Designing a minibinder against HypA

The target was the hydrogenase maturation factor HypA from Desulfotomaculum sp.: MHETALIAEVLKTVRQSALENNLPKVTKIKLAIGKLSMALPEALIFAFQVLKKGTICEEAELEIESKEIILQCLDCTQEFRSQDYNFSCPFCARSRIKIIQGRELHIISFEGEENELGSNCGSTLIKSQ

The starting design was a 94-residue minibinder: GKKTIEFKIPYSLLTPLQLLERLLRTLLLIVAKGSDQSENFINLIKNNFEELGHEATIKMRVEKLGDSNKVRVIIDYSLDGKPYTKIEIVEVEQ

Backbone model:
């Protein structure tokens, strides 16, 4: 399943980055999903709920940011949104077009929680007796 | 405390072949809409892979299935000289 493999890669990447930043727990992962990627948000969320179990992401929420299709005409340089998958420039009617936005399938960010002991690294504890 | 880590590398989750195959799903949607945009979109795909340092080829044939609104779409495609074929049945909007 393509969405399962995608989420496995997301979790691998986030886990590695969390270790590098000394974050023992991940609480939120934010993805960018372009409309041209044809990724189904519900399928991604389902795969996430299954694959996060037993990991530092187990209690994490998955947030998906959808990206609209934005194109640029290579002849007149105008940027425009694709309406109903129309790939002709609305300004000059030419069809030499490139994708500016809409093919995204990447991790934007994640949030983690620091270890409580890590927050005490720069202070001296006073003995209470 | 909470800490946010931002990623600056946008498309690391898909290989070039995986991206091409997802864009071909959009091509199938264009055919299903009965749109005349299929050739424009094929050229868009080719241009975008050239910008990514790859050569993509795409050849599409459409065969009507009897008296129905269904067509068989045959896509012969390649990435950097390696060939693939995709065959799908789609229902065309009127």
């Amino acid at each position: 399943m393509h969405e399962t493999a995608l989420i496995a890669e997301v979790l691998k990447t986030v886990r590695q980055s969390a270790l590098e930043n000394n974050l023992p727990k991940v609480t939120k992962i934010k993805l960018a999903i372009g409309k041209l990627s044809m990724a189904l948000p519900e399928a991604l969320i389902f795969a996430f709920q299954v694959l996060k179990k037993g990991t530092i992401c187990e209690e994490a929420e998955l947030e998906i940011e959808s990206k609209e299709i934005i194109l640029q005409c290579l002849d007149c340089t105008q940027e425009f949104r694709s309406q109903d998958y129309n790939f002709s420039c609305p300004f000059c009617a030419r069809s030499r077009i490139k994708i500016i936005q809409g093919r995204e399938l990447h991790i934007i960010s994640f949030e983690g929680e620091e270890n409580e002991l890590g927050s005490n690294c720069g202070s001296t504890l006073i003995k209470s007796q | 405390g909470k800490k946010t880590i931002e990623f600056k590398i946008p498309y690391s989750l898909l290989t070039p072949l995986q991206l091409l195959e997802r864009l071909l799903r959009t091509l199938l949607l264009i055919v299903a809409k009965g749109s005349d945009q299929s050739e424009n979109f094929i050229n868009l795909i080719k241009n975008n892979f050239e910008e990514l340092g790859h050569e993509a080829t795409i050849k599409m044939r459409v065969e009507k299935l009897g008296d129905s609104n269904k067509v068989r779409v045959i896509i012969d495609y390649s990435l950097d000289g390696k060939p693939y074929t995709k065959i799908e049945i789609v229902e065309v909007e009127q």

The site had three parts. The binder's first strand paired with HypA's strand around I108–G112, while binder I5, F7 and the nearby loop residue L13 rested between that strand and HypA's first helix. Binder helix 1 covered target L36, M38, Y85 and F87. Binder helix 2 ran past target F87, S95, I97–I99 and R103.

All structures and outcomes here were computed by a structure prediction model, and binding was never measured. In each round, a script edited the baseline, meaning the best design so far, and the result was compared with it.

Round 1. L23→Q, in binder helix 1, was predicted to diminish binding. The leucine had rested against target L36, whereas glutamine hydrogen-bonded to that residue's backbone. The new bond apparently did not repay the loss of a hydrophobic contact, and the edit was dropped.

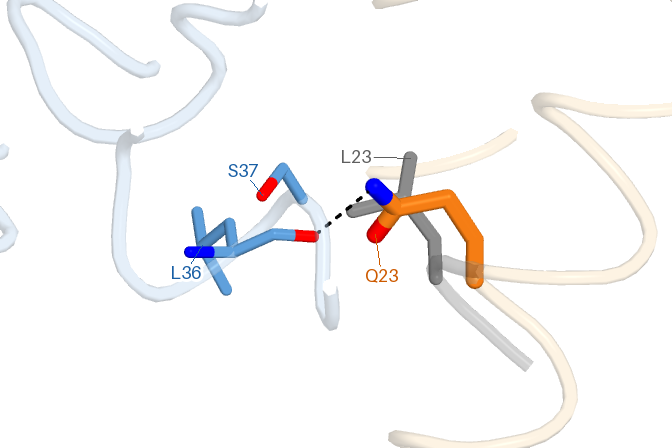
L23→Q beside target L36 and S37, with the old side chain in gray, the new one in orange and target residues in blue. Each close-up shows one of several predicted models, with close polar atoms joined by dashes; the text follows the consensus of the predictions, so the two can differ.

Round 2. The model predicted a boost in binding from I9→P, in the loop after the first strand, and this became the baseline. Isoleucine had only grazed target H106, and proline made no lasting contact. Elsewhere, binder R22 gained a hydrogen bond to the backbone of target M38, and binder R25 a salt bridge to target E3. Proline restricts the backbone, so it may have helped by shaping the loop.

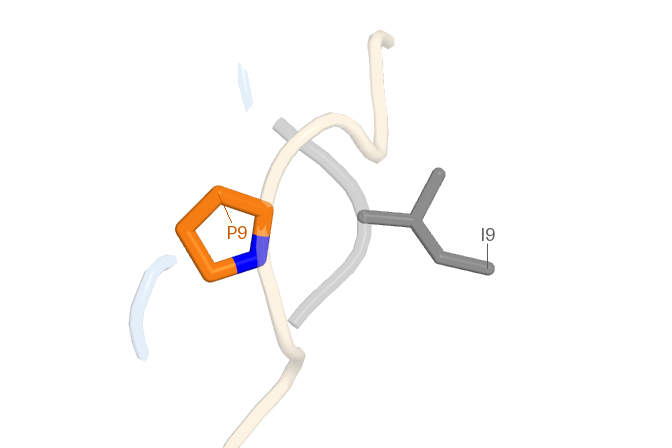
I9→P, with no target residue near enough to be drawn.

Round 3. T4→S in the first strand and Q37→L in the loop between the helices were together predicted to diminish binding, so neither was kept. Position 4 stayed at the fringe of the interface. Leucine 37 still touched target N86 but lost the hydrogen bond to the backbone of target F87. That loss was a plausible cause, although binder R22 and R25 also lost their salt bridges to target E3.

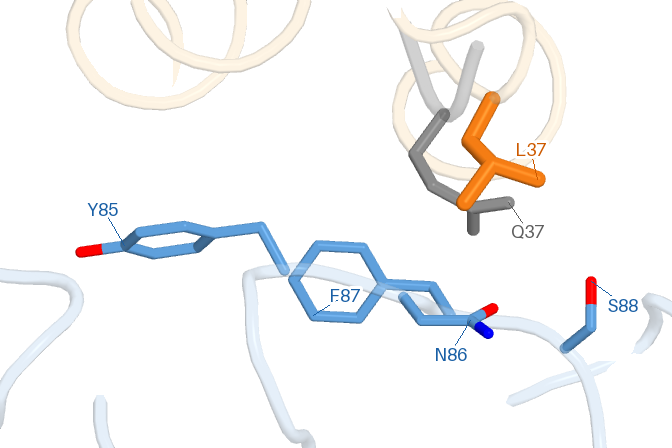
Q37→L beside target Y85, N86, F87 and S88.

Round 4. Pairing I5→L in the first strand with F41→D in helix 2 diminished predicted binding, and the baseline stood. Leucine kept the strand pairing but no longer reached target L23. Aspartate stayed against target F87 but lost target L36. A charge in that oily patch was probably costly, though the two effects could not be separated.

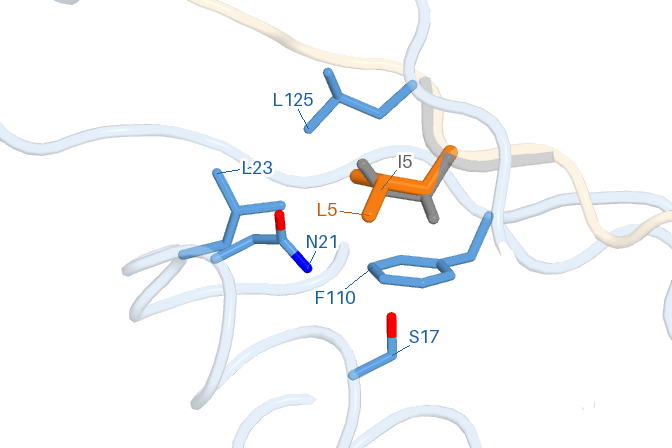
I5→L among target S17, N21, L23 and F110.

Round 5. L14→M, in the loop before helix 1, and L52→E, in helix 2, were predicted to boost binding, and both were carried forward. Methionine lay against target L105, as leucine had. Position 52, previously out of contact, now brushed target R103, where a negative charge could be welcome. Binder L13 also gained contact with target E9, and binder T26 with target L36. Neither edit could be credited alone.

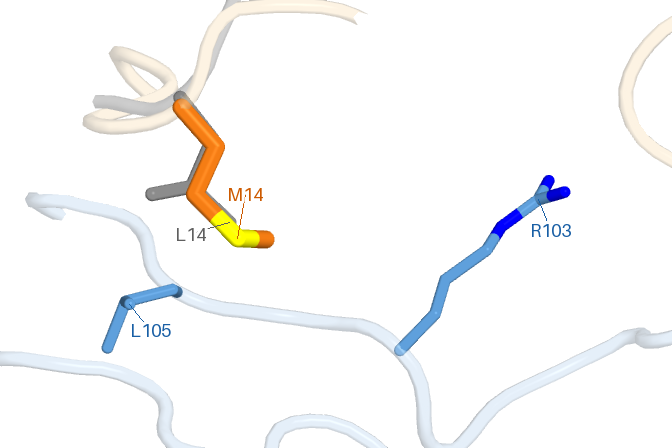
L14→M near target R103 and L105.

Round 6. Binding was predicted to diminish sharply with L29→A in helix 1 and N48→H in helix 2, and both were discarded. Alanine still touched target Y85, though it has less surface to offer. Histidine kept a hydrogen bond to target R103 and leaned against it, giving up target I99. Thinner hydrophobic packing at either position may have contributed.

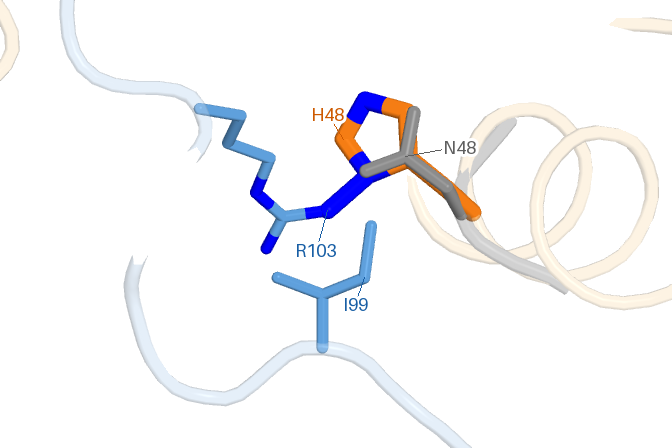
N48→H beside target I99 and R103.

Round 7. R25→Y, in helix 1, left predicted binding about the same, so the baseline kept its arginine. Both side chains lay against target M38, suggesting that a ring could stand in for arginine's long hydrocarbon stem.

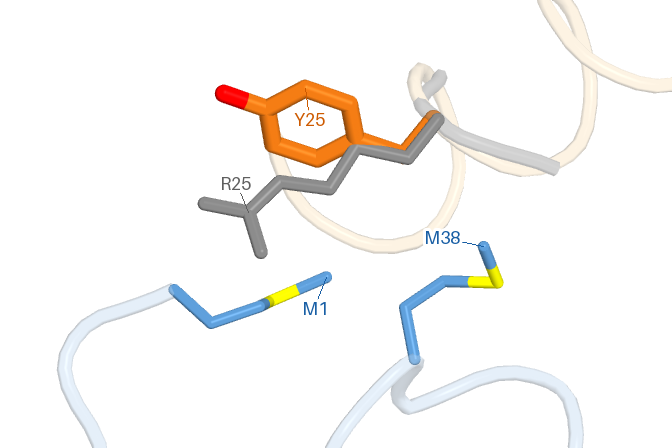
R25→Y near target M1 and M38.

Round 8. Q37→H, between the helices, was predicted to diminish binding and was set aside. Histidine touched target Y85 and N86 but, like leucine in round 3, lacked glutamine's hydrogen bond to the backbone of target F87. Glutamine's flexible amide seemed better placed to reach it.

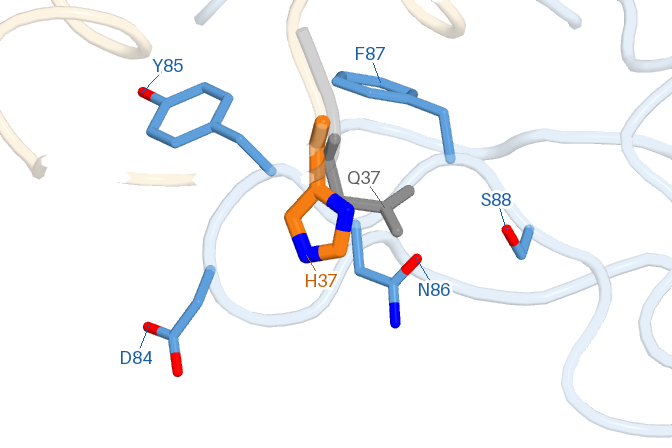
Q37→H alongside target D84 through S88.

Round 9. With L13→F, in the loop before helix 1, the model predicted diminished binding, and leucine stayed. Phenylalanine kept the contacts with target L6, E9, V10, L105 and I107 and added target H106, while binder R22 lost contact with target L105. The contacts did not clearly explain the result, though the ring may have fitted the pocket less comfortably.

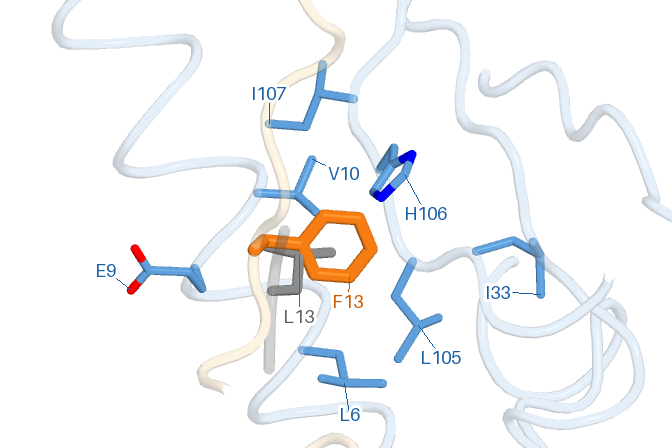
L13→F among target L6, E9, V10, L105, H106 and I107.

Round 10. E6→S in the first strand and Q18→F in helix 1 were jointly predicted to diminish binding and were not adopted. Position 6 only skimmed target I108 and S109 either way. Position 18 switched from target M1 to target L6, and binder L13 lost target E9. The new ring may have disturbed its neighbor, but its effect was not isolated.

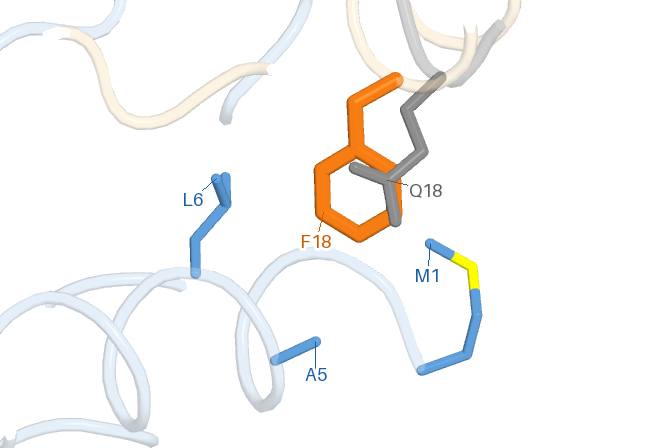
Q18→F near target M1, A5 and L6.

Round 11. P10→G, in the loop after the first strand, and N40→D, in helix 2, greatly diminished predicted binding, and both were rejected. Glycine lost proline's contact with target H106. Aspartate still touched and hydrogen-bonded to target S95, as asparagine had. A looser loop, the cost of partly burying a charge, or both could have been responsible.

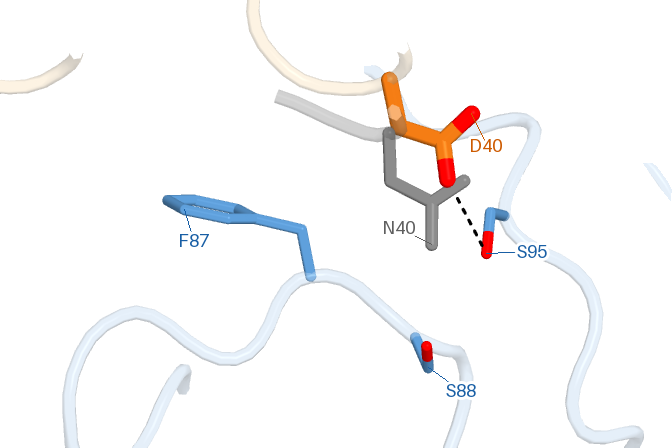
N40→D beside target F87, S88 and S95.

Round 12. N47→V, in helix 2, was predicted to diminish binding severely, leaving the baseline in place. Asparagine had hydrogen-bonded to the backbone of target I97. Valine's side chain cannot make such a bond, and it merely grazed target R103. Contacts along binder helix 1 were reshuffled too, suggesting that the amide had helped seat the whole binder.

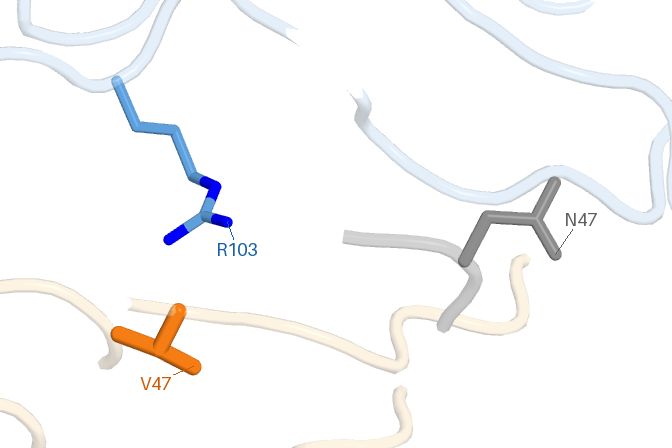
N47→V near target R103, with the old binder laid onto the new pose.

Round 13. Predicted binding was essentially unchanged by K33→F, in helix 1, and lysine was retained. Either side chain rested on target Y85, so the positive charge appeared dispensable here.

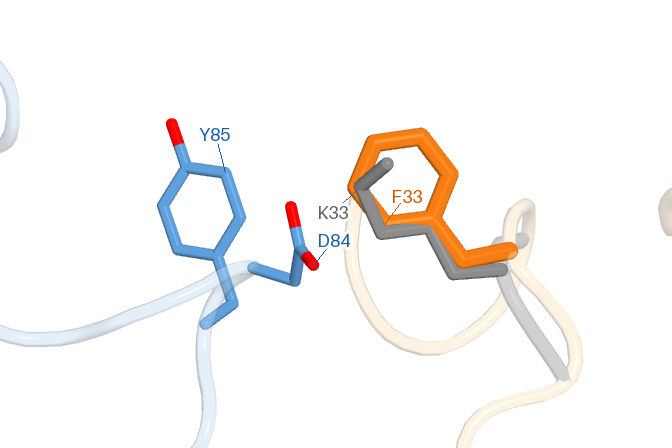
K33→F beside target D84 and Y85.

Round 14. P10→G returned alongside K46→A in helix 2, and the pair was predicted to diminish binding. Neither was kept. Position 46 had no stable contact before or after, while glycine again lost target H106, making the missing proline the likelier cause. The milder decline than in round 11 hinted that N40→D had carried a cost of its own.

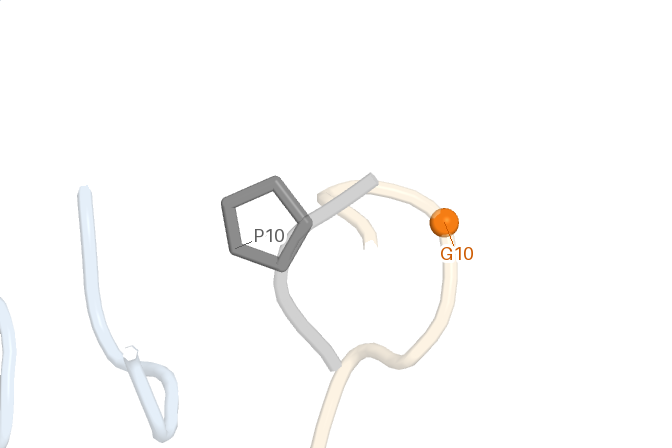
P10→G, with the old binder laid onto the new pose and no target residue near enough to be drawn.

Round 15. R22→Q, in helix 1, was predicted to diminish binding by a wide margin and was dropped. Arginine had hydrogen-bonded to the backbones of target M1, S37 and M38 while lying against target S37 and L105. Glutamine held on to S37 alone, probably lacking the reach and the spread of hydrogen-bond donors to bridge these segments.

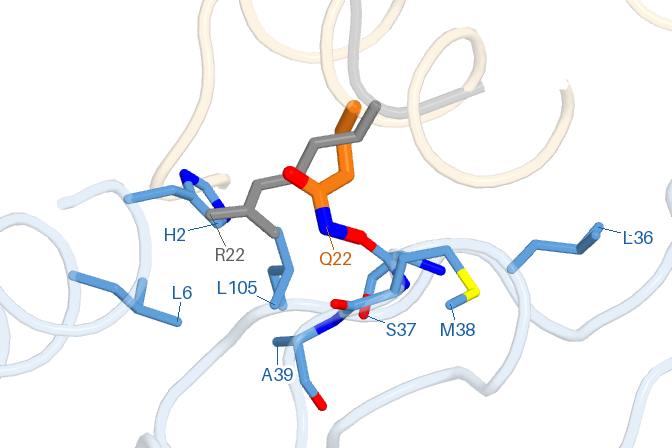
R22→Q among target H2, L36, S37, M38 and L105.

Round 16. For L23→N, in binder helix 1, the prediction was strongly diminished binding, so leucine remained. Asparagine scarcely reached target L36, against which leucine had nestled, and binder T26 lost its packing there too. Together with round 1, this suggested that the position needed a hydrophobic side chain.

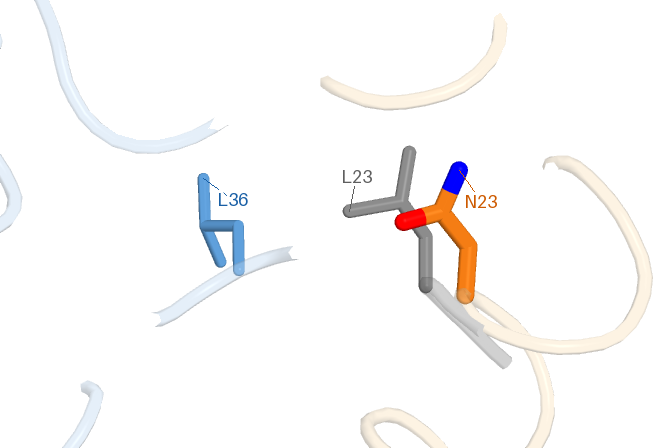
L23→N beside target L36.

Round 17. The combination of I5→W in the first strand and P10→L in the following loop was predicted to diminish binding and was discarded. Tryptophan kept target L23 but lost target N21 and F110, including the backbone hydrogen bond to F110. Leucine lost proline's contact with target H106. The bulky ring may have pried the strands apart, though either edit could have done harm.

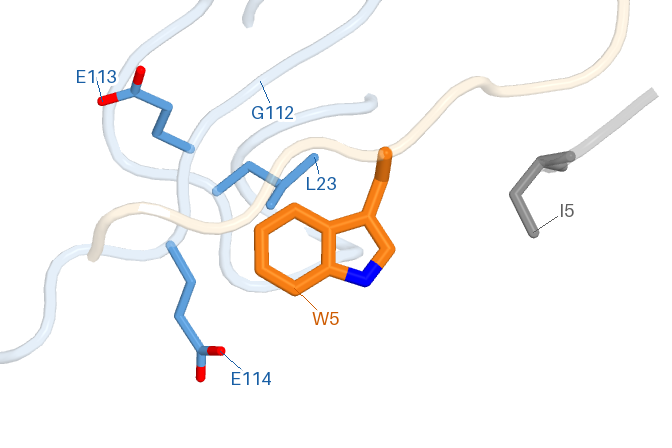
I5→W near target L23, G112, E113 and E114, with the old binder laid onto the new pose.

Round 18. T26→F, in helix 1, was predicted to boost binding and joined the baseline. Threonine had touched target L36 and Y85 and hydrogen-bonded to the L36 backbone. Phenylalanine gave up that bond but kept both neighbors and extended to target M38, I69 and F87. Filling this hydrophobic patch apparently outweighed the lost bond.

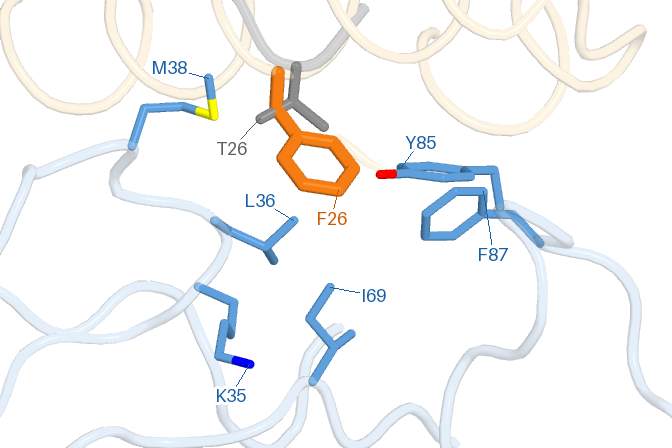
T26→F among target L36, M38, I69, Y85 and F87.

The best design came from round 18 and carried I9→P, L14→M, T26→F and L52→E. It was predicted to bind far better than the starting design, with a confidently modelled interface.

Its sequence was: GKKTIEFKPPYSLMTPLQLLERLLRFLLLIVAKGSDQSENFINLIKNNFEEEGHEATIKMRVEKLGDSNKVRVIIDYSLDGKPYTKIEIVEVEQ

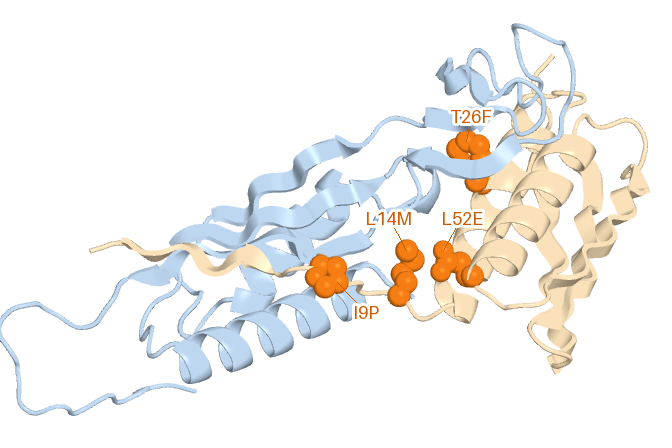
The final complex, with HypA in pale blue, the binder in pale orange and the side chains that differ from the start as orange spheres.

Against HypA, the predictions favored a hydrophobic center over target L36, M38, I69, Y85 and F87. On the binder, that meant an aromatic ring at 26, leucine at 23 and probably phenylalanine at 41. They also favored an intact strand pairing, with binder I5 and F7 against target F110 and leucine rather than phenylalanine at 13. Proline suited the intervening loop at 9 and probably at 10, while binder M14 and E52 were supported only as a pair.

Around that center, the predictions favored polar side chains able to reach HypA's backbone: arginine at binder position 22, glutamine at 37 and asparagine at 47. Positions 25 and 33 accepted aromatic rings without gain. The clearest things to avoid were amides at binder position 23 and the loss of those polar anchors. With less certainty, because the edits came in pairs, the predictions also disfavored aspartate at 40 or 41, glycine at 10 and a bulky ring at 5.